Side-chain substitutions in a minibinder against an LLM class flavin-dependent oxidoreductase

The target was an LLM class flavin-dependent oxidoreductase from Pseudomonadota.

Target sequence, possibly a single domain of the protein: MTRPFRLGVLTRVYAPDASPRVLHDTLALIDTAEALGFDSAWVAQHHFGSETGRLPSPLVLLAAAARRTRRIALGTGVIVLPLESVLRVAEDAAVLDALADGRLQLGVGAGFEPDVFAAFGRARARGAAGRRARVVAARA

Starting sequence of the 72-residue minibinder: MKIYVFESDEIESLDDNAAVVPIPPGRKAFVSASGRLLKVEPDYLDEDTVRLTVYYLDDEGEERSQEHVLKL

A model of the two together, with the target as the first chain:
């Protein structure tokens, strides 16, 4: 039976401390969302223990989630693509999507945190996420 | 796999026909409809439980609602 609406949940993988427990709690949240009938779950990307969120490697976490779930779409909301090697993202996404039987929803974006960009030796550029996303699509 | 390009560093909505409901801490729900979504009213029953009432137009243009309880 088709429900007239769809449900998604996004988590910033936030915790007040740096405990790795938040990673396990995020996997449990995704399990719970699937059991509750959510259609998708999304994890954000942040670096350096940001008060905004704690997860620097969303594809790694979602690979673990893929092994624990069967139906829910698994998404990144978003990967800060200008901070990444585009080819490596494409390769990891392809492997993850295969393990998830096509459930990956790869969300990418531009990011905005200047001190993170500086630490990576990268400059924030207008439109860079869109251009790089086209390369990911071609290679994935 | 589907690829999405967002204008920001975090998704704000899944599509033009969606609503966003905060579920603190650090989480939010997206509600979208196959028909026309009119609104979503949250009722925060306790710190871990929210009831969403989703109002929408069905295929015949009539207003409908449905409740969904989220216990996270």
């Amino acid at each position: 039976m088709t429900r007239p609406f769809r449900l998604g949940v996004l988590t910033r993988v936030y915790a007040p401390d740096a405990s790795p427990r938040v990673l396990h709690d995020t996997l449990a949240l995704i399990d719970t969302a699937e059991a509750l009938g959510f259609d998708s779950a999304w994890v954000a990307q942040h670096h350096f223990g940001s008060e905004t969120g704690r997860l620097p490697s969303p594809l790694v976490l979602l690979a673990a989630a893929a092994r624990r779930t069967r139906r829910i779409a698994l998404g990144t909301g978003v990967i800060v693509l200008p901070l990444e090697s585009v080819l490596r993202v494409a390769e990891d996404a392809a492997v993850l999507d295969a393990l998830a039987d096509g459930r990956l929803q790869l969300g990418v974006g531009a990011g905005f945190e200047p001190d993170v960009f500086a630490a990576f030796g990268r400059a924030r550029a207008r439109g860079a996420a869109g251009r790089r996303a086209r390369v990911v699509a071609a290679r994935a | 796999m589907k690829i999405y390009v967002f204008e920001s560093d975090e998704i704000e909505s899944l599509d033009d026909n969606a609503a966003v409901v905060p579920i603190p801490p650090g989480r939010k729900a997206f509600v979208s409809a196959s028909g026309r979504l009119l609104k979503v009213e949250p009722d925060y029953l306790d710190e871990d439980t929210v009831r969403l009432t989703v109002y929408y137009l069905d295929d015949e243009g009539e207003e409908r609602s449905q409740e969904h309880v989220l216990k996270l």

All structures and changes in binding described here were predicted by a computational model, not measured.

Trial 1. The E7R/L14P variant's affinity for the target was estimated to be higher than that of the starting design, the initial baseline. Both substitutions lay in a binder loop. Glu7 had made no steady contact, and Arg7 only grazed target Ala110, while Pro14 rested on target Trp42 as Leu14 had. Elsewhere, binder Glu10 gained a salt bridge to target Arg12, and binder Asp15 lost one to target Arg6. Proline may have stiffened the loop, but neither substitution was tested alone. Both were carried forward into the new baseline.

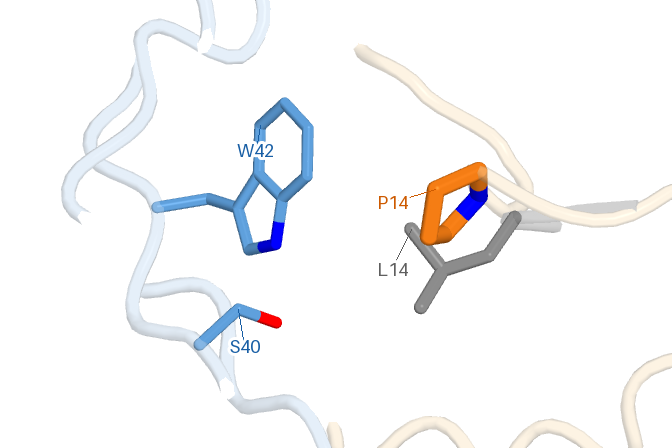
L14P beside target Ser40 and Trp42, with the old side chain gray, the new one orange and target residues blue, as in the other close-ups. Only one of the repeated predictions is pictured each time, with dashes for its possible hydrogen bonds; some don't hold up in repeat predictions, and the text doesn't count them.

Trial 2. With V5P, the predicted affinity fell. Val5, in the binder's first strand, had packed against target Ala133, whereas Pro5 met target Arg134. Its neighbors, Tyr4 and Phe6, formed backbone hydrogen bonds with a target strand. Proline lacks an amide hydrogen and restricts the backbone, so it probably suited this paired segment poorly. Val5 was retained.

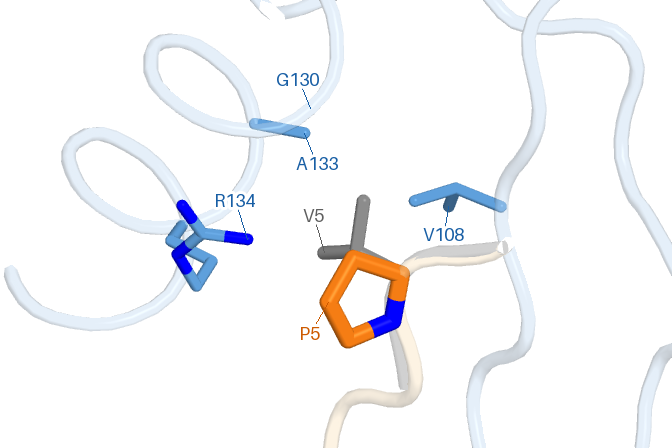
V5P with target Val108, Gly130, Ala133 and Arg134.

Trial 3. The modelled interaction of the R27Q variant lost strength against the baseline. Arg27, in the binder's third strand, had lain against target Thr11 and Leu29, but Gln27 reached only Thr11. The salt bridge from binder Glu10 to target Arg12 also disappeared. Arginine's long aliphatic stem can serve as a packing surface, and glutamine was perhaps too short to replace it.

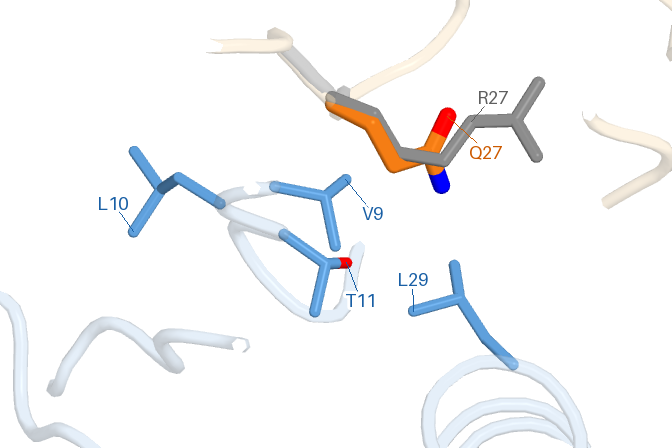
R27Q with target Val9, Leu10, Thr11 and Leu29.

Trial 4. By the model's reckoning, the G26E variant was a much weaker binder than the baseline. Glu26 kept the backbone hydrogen bond that this loop position made with target Arg12, added a salt bridge to it, and packed against both Arg12 and target Tyr14. However, binder Arg27 lost target Leu29, and binder Asp9 lost target Gly111. Glycine tolerates backbone angles that other residues resist, so the added contacts may have come at the price of a strained loop.

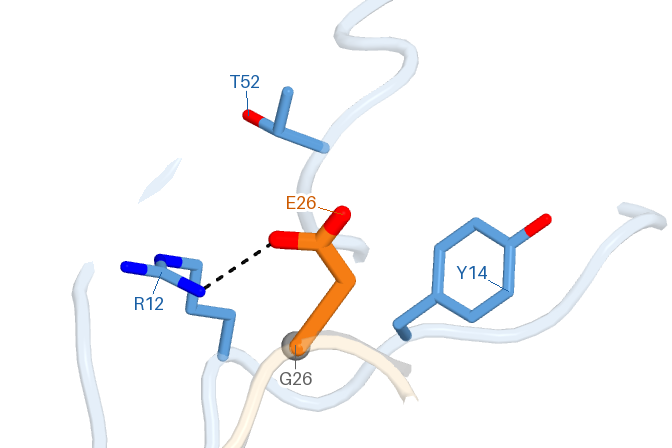
G26E with target Arg12, Tyr14 and Thr52.

Trial 5. Our model suggested that I3K with F6L greatly hindered recognition of the target, and it could not place the variant reliably. In the baseline's first strand, Ile3 had packed against target Leu106 and Ala137, while Phe6 had covered target Val78 and bonded through its backbone to target Val108. A charge on a nonpolar patch and the removal of an aromatic ring could each have been costly, but their effects were not separated.

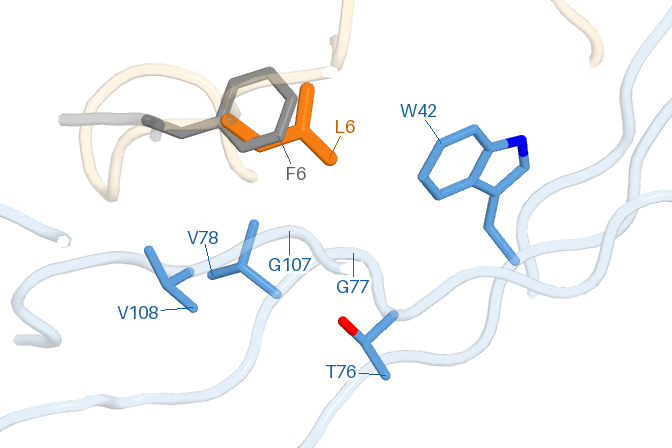
F6L with target Trp42, Gly77, Val78 and Val108 among the residues drawn.

Trial 6. When D9V and V31F were introduced, the computed verdict for binding was severe impairment, again without a dependable structure of the complex. Asp9, in a binder loop, had made a backbone hydrogen bond to target Val78 and touched target Gly111. Val31, in the third strand, had fitted against target Phe5 and Leu7. Any benefit from removing a negative charge near target Glu113 was evidently outweighed, perhaps by crowding from Phe31 or a change in the loop.

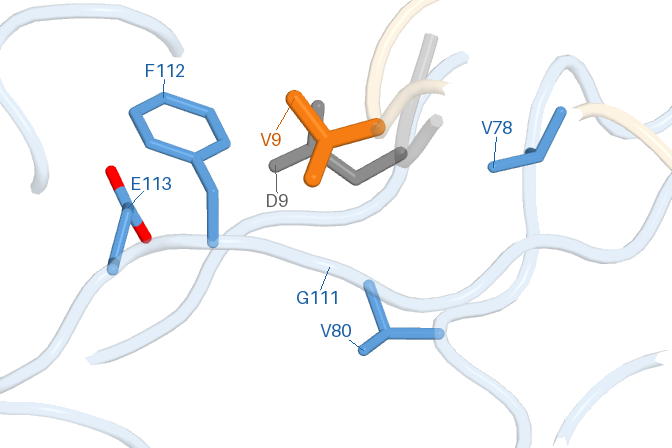
D9V with target Val78, Val80, Gly111, Phe112 and Glu113.

Trial 7. The H68F variant's affinity was estimated to be higher than that of the baseline. His68, in the binder's sixth strand, had packed against target Arg3 and Phe5. Phe68 kept those partners and also reached target Leu7, while binder Tyr56 joined the packing around target Phe5. A wholly nonpolar ring probably suited this hydrophobic surface better than a polar imidazole. H68F became part of the baseline.

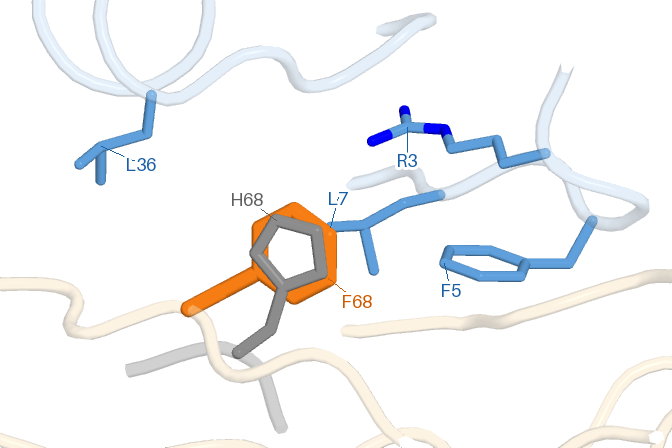
H68F with target Arg3, Phe5, Leu7 and Leu36.

Trial 8. With P25D, the predicted affinity fell sharply. Pro25, in the loop leading into the binder's third strand, had rested against target Tyr14, whereas Asp25 found no lasting partner. Proline packs well on aromatic rings and also constrains the backbone. A small, charged side chain probably gave up both advantages.

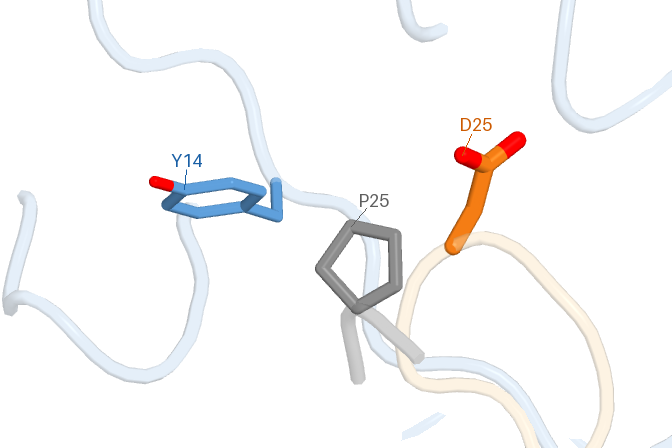
P25D with target Tyr14.

Trial 9. The modelled interaction of the I11L variant lost considerable strength against the baseline. Ile11, in a binder loop, had packed against target Leu10, Gly77 and Val78. Leu11 exchanged Val78 for target Trp42 and added a backbone hydrogen bond to Gly77. Farther away, binder Pro25 and Phe30 lost their contacts with target Tyr14 and Val9, respectively. Isoleucine's branching close to the backbone may have mattered, but the contacts did not readily explain so large a loss.

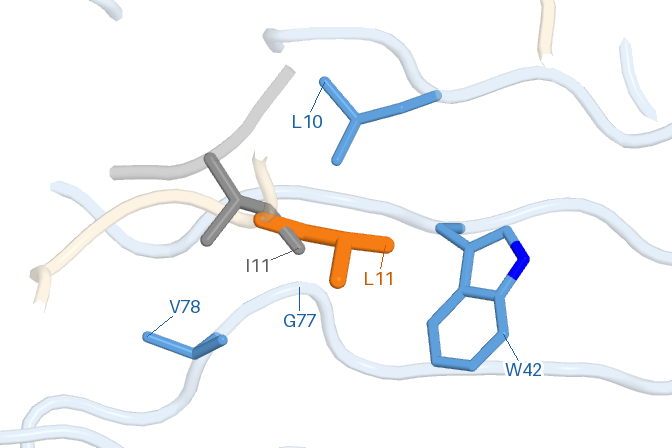
I11L with target Leu10, Trp42, Gly77 and Val78.

Trial 10. By the model's reckoning, the R7K/R27L variant was a much weaker binder than the baseline. Neither arginine nor lysine at binder position 7 held a steady contact. Leu27 packed against target Val9 and Thr11 but, like Gln27 earlier, missed target Leu29. This suggested that reach mattered more than hydrophobicity alone at position 27, although a contribution from R7K could not be excluded.

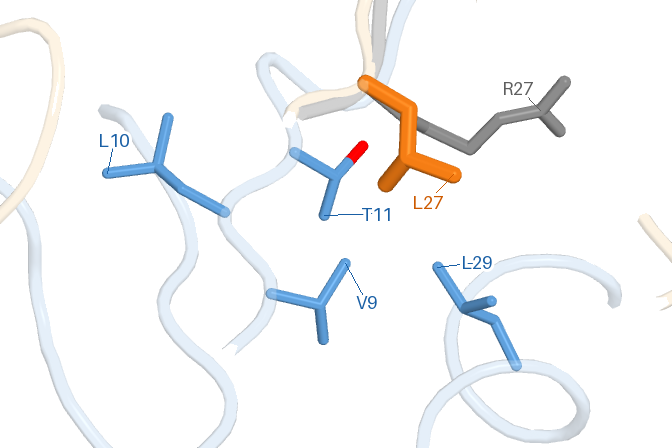
R27L with target Val9, Leu10, Thr11 and Leu29.

Trial 11. Our model suggested that Q66A hindered recognition of the target. Ala66, in the binder's sixth strand, still touched target Phe5 as Gln66 had, though a methyl group presumably covered less of the ring. The distant contact between binder Pro25 and target Tyr14 was also lost. Gln66 was retained.

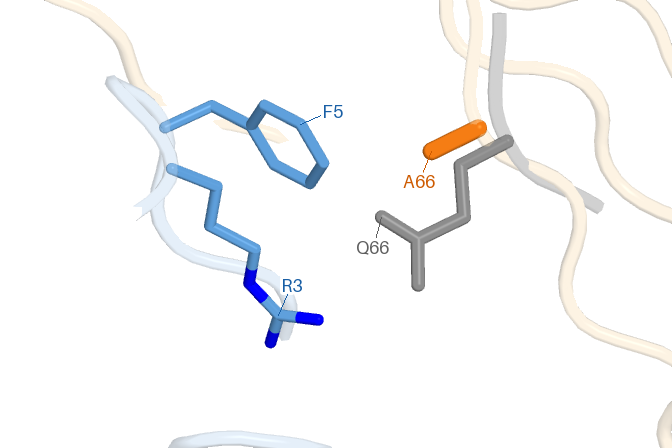
Q66A with target Arg3 and Phe5.

Trial 12. When Y4D and L52I were introduced, the computed verdict for binding was impairment. Binder Tyr4 had packed against target Trp42 and Gln105 and hydrogen-bonded to the latter. Asp4 preserved only the backbone bonds to target Leu106 and Val108. In the binder's fifth strand, Leu52 had merely brushed target Leu7 and Phe38, and Ile52 made no steady contact. Losing the tyrosine ring was the likelier cause, though it was not isolated.

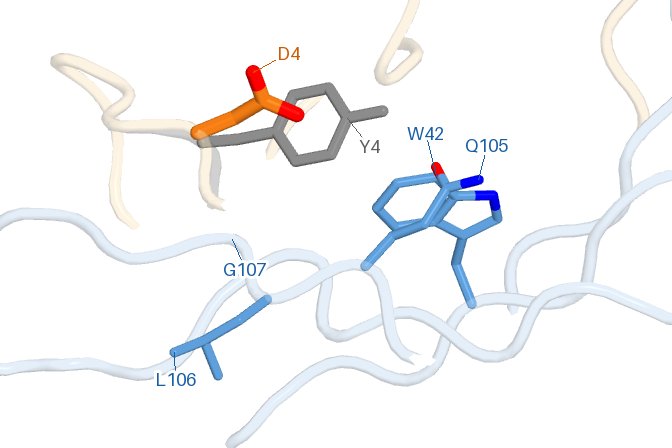
Y4D with target Trp42, Gln105, Leu106 and Gly107.

Trial 13. The F30E variant's affinity was estimated to be far lower than that of the baseline. Phe30, in the binder's third strand, had formed a backbone hydrogen bond with target Gly8 and packed over Gly8, Val9 and Trp42. Glu30 kept none of these contacts, the binder shifted on the target, and the backbone bond from binder Gly26 to target Arg12 was lost. Glycine leaves room on a strand's face for an aromatic ring, and a carboxylate was probably too costly to bury there.

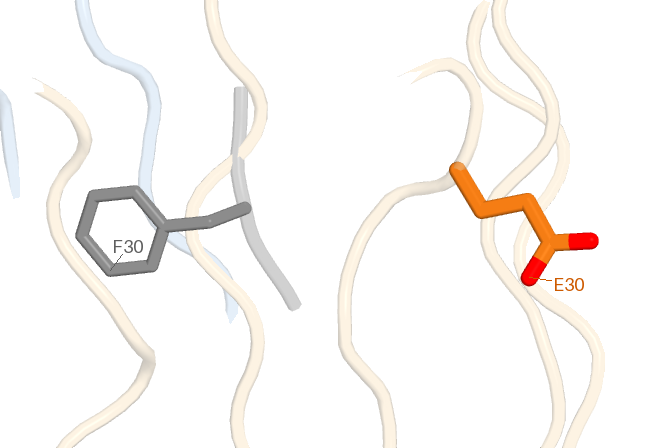
F30E, with the baseline binder superimposed on the variant's pose and no target residue near enough to be drawn.

Trial 14. With K28Y and V54I, the predicted affinity fell steeply. In the binder's third strand, Tyr28 kept the backbone bond to target Leu10, added packing against it, and removed the positive charge that Lys28 had held near target Arg12. In the fifth strand, Ile54 met target Phe5 as Val54 had. Yet binder Ile11 lost target Leu10 and Gly77, and binder Asp9 lost target Gly111. The tyrosine may have displaced their loop, though the two substitutions were not separated.

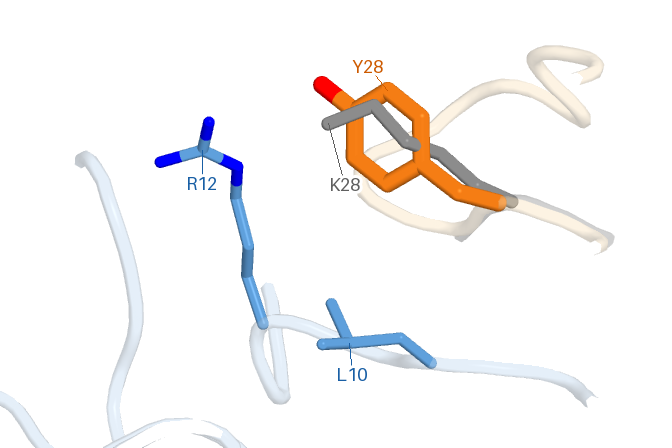
K28Y with target Leu10 and Arg12.

Trial 15. The modelled interaction of the S34D/L70A variant gained strength over the baseline. Ser34, in the loop after the binder's third strand, had only skimmed target Pro4, whereas Asp34 formed a salt bridge with target Arg6. In the sixth strand, Leu70 had packed against target Leu29 and Leu36, and the smaller Ala70 met target Phe38 instead. Binder Ile11 also gained packing on target Trp42 and a backbone bond to target Gly77. The charge pair, a closer fit or both may have helped. Both substitutions entered the baseline.

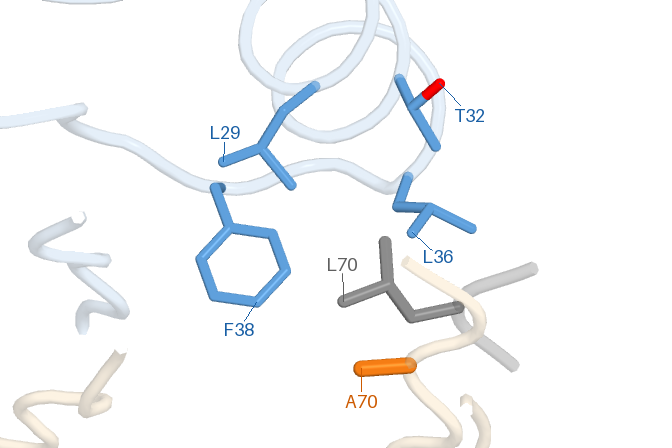
L70A with target Leu29, Thr32, Leu36 and Phe38.

Trial 16. By the model's reckoning, the R27N/S32N variant was a weaker binder than the baseline. Binder Asn27 hydrogen-bonded to target Thr11 but gave up arginine's packing on Thr11 and Leu29. Along the same strand, Asn32 kept the backbone bond to target Arg6 but lost the additional hydrogen bond made by Ser32. Either could have contributed, though every shorter residue tried at position 27 had now missed target Leu29.

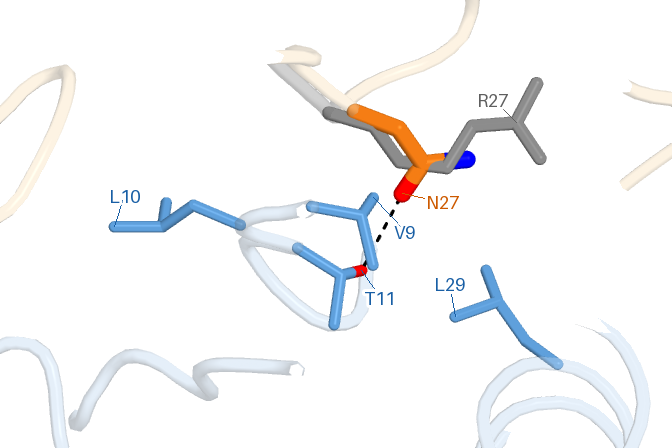
R27N with target Val9, Leu10, Thr11 and Leu29.

Trial 17. Our model suggested that K2E with Y4P greatly hindered recognition of the target. Binder Lys2 had made backbone hydrogen bonds to target Leu104 and Leu106, and binder Tyr4 to target Leu106 and Val108. All were lost: Glu2 lay against target Arg134, and Pro4 only skirted the target strand. Binder Met1 also lost target Asp97 and Leu104. Proline's inability to donate a backbone hydrogen bond plausibly undid the pairing, although K2E may have shared in the effect.

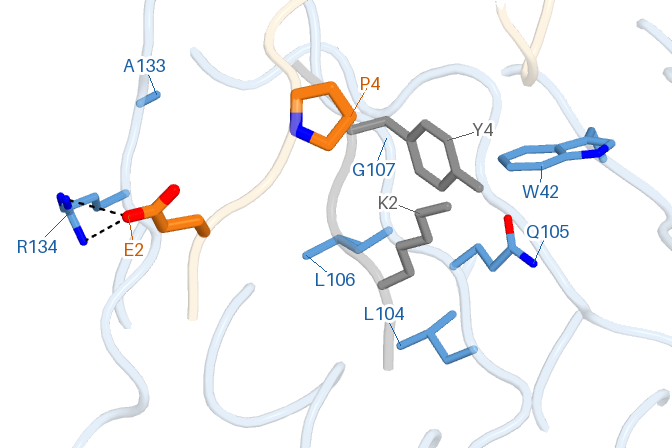
Y4P and K2E with target Trp42, Leu104, Gln105, Leu106 and Arg134 among the residues drawn.

Trial 18. When R7E and L72V were introduced, the computed verdict for binding was severe impairment. Binder position 7 made only glancing contacts with either charge. Leu72, the binder's last residue, had nestled among target Leu29, Thr32, Ala33, Leu36 and Phe38. The shorter Val72 lost Leu29 and scarcely reached the rest. An underfilled hydrophobic site was the more visible explanation, but R7E also reversed a substitution from trial 1 and could have mattered.

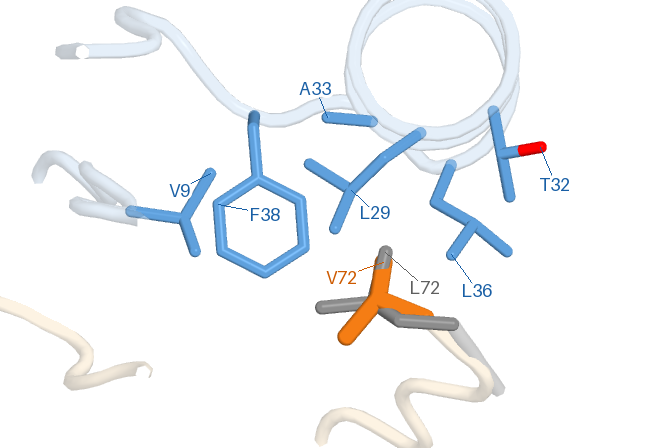
L72V with target Val9, Leu29, Thr32, Ala33, Leu36 and Phe38.

Trial 19. The K2I/S8D variant's affinity was estimated to be close to that of the baseline. Binder Ile2 preserved the backbone bonds to target Leu104 and Leu106 and added packing on target Gln105. Asp8, like Ser8, stayed at the fringe of the interface near target Gly109 and Ala110. Binder Ile3 and Val5 gained backbone bonds to target Val135 and Ala133, respectively, while binder Met1 and Asp9 lost some packing. The positions may have been tolerant, or the effects may have cancelled. Neither substitution was kept.

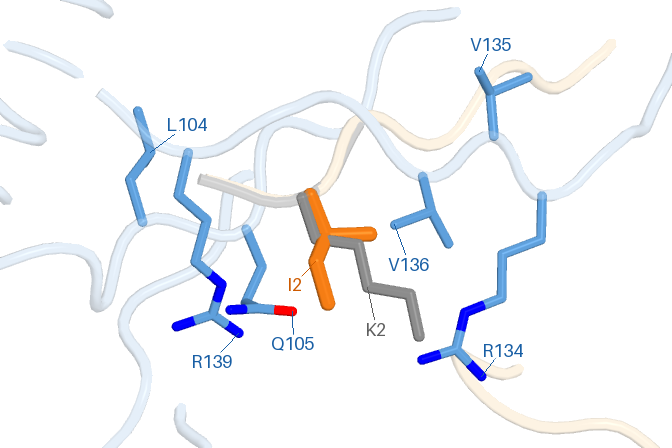
K2I with target Leu104, Gln105, Arg134, Val135, Val136 and Arg139.

The best design overall came from trial 15 and carried E7R, L14P, S34D, H68F and L70A. Its interface was modelled with confidence, and it was predicted to bind far better than the starting design.

Final sequence: MKIYVFRSDEIESPDDNAAVVPIPPGRKAFVSADGRLLKVEPDYLDEDTVRLTVYYLDDEGEERSQEFVAKL

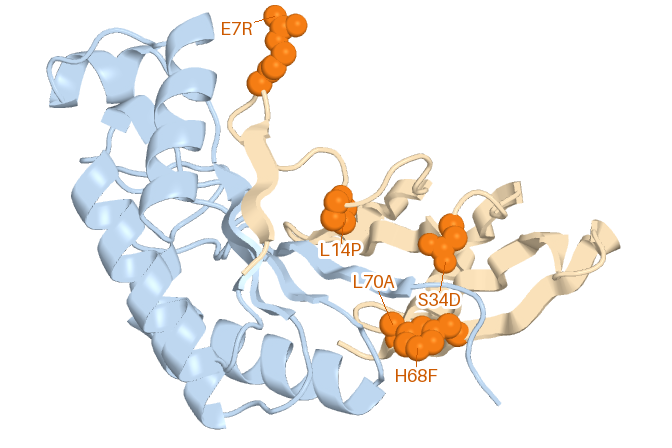
The final complex, with the target pale blue, the binder pale orange and the side chains that differ from the start shown as orange spheres.

The predictions favored a binder that paired its backbone with two target strands. Binder residues 2, 4 and 6 bonded to target Leu104, Leu106 and Val108, and binder residues 26, 28, 30 and 32 bonded to target Arg12, Leu10, Gly8 and Arg6, respectively. Both variants with proline in the first strand fared worse, whereas Pro25 and Gly26 were preferred in the loop before the third.

Among the binder's side chains, single substitutions supported an aromatic ring at 30 over target Gly8 and Trp42, phenylalanine at 68 on the nonpolar surface around target Leu7, isoleucine rather than leucine at 11, a long arginine at 27 reaching target Leu29, and glutamine over alanine at 66. Paired substitutions gave less certain support to hydrophobic Ile3 and Val31, aromatic Tyr4 and Phe6, a full-length leucine at 72, and an acidic residue at 34 facing target Arg6, together with a small residue at 70.

The predictions disfavored charges on the nonpolar packing sites and shorter side chains at positions 27, 66 and 72. They also disfavored some variants that gained local contacts, at 26 or 28, while losing established ones elsewhere, so a new salt bridge or ring was best judged by its effect on the whole interface.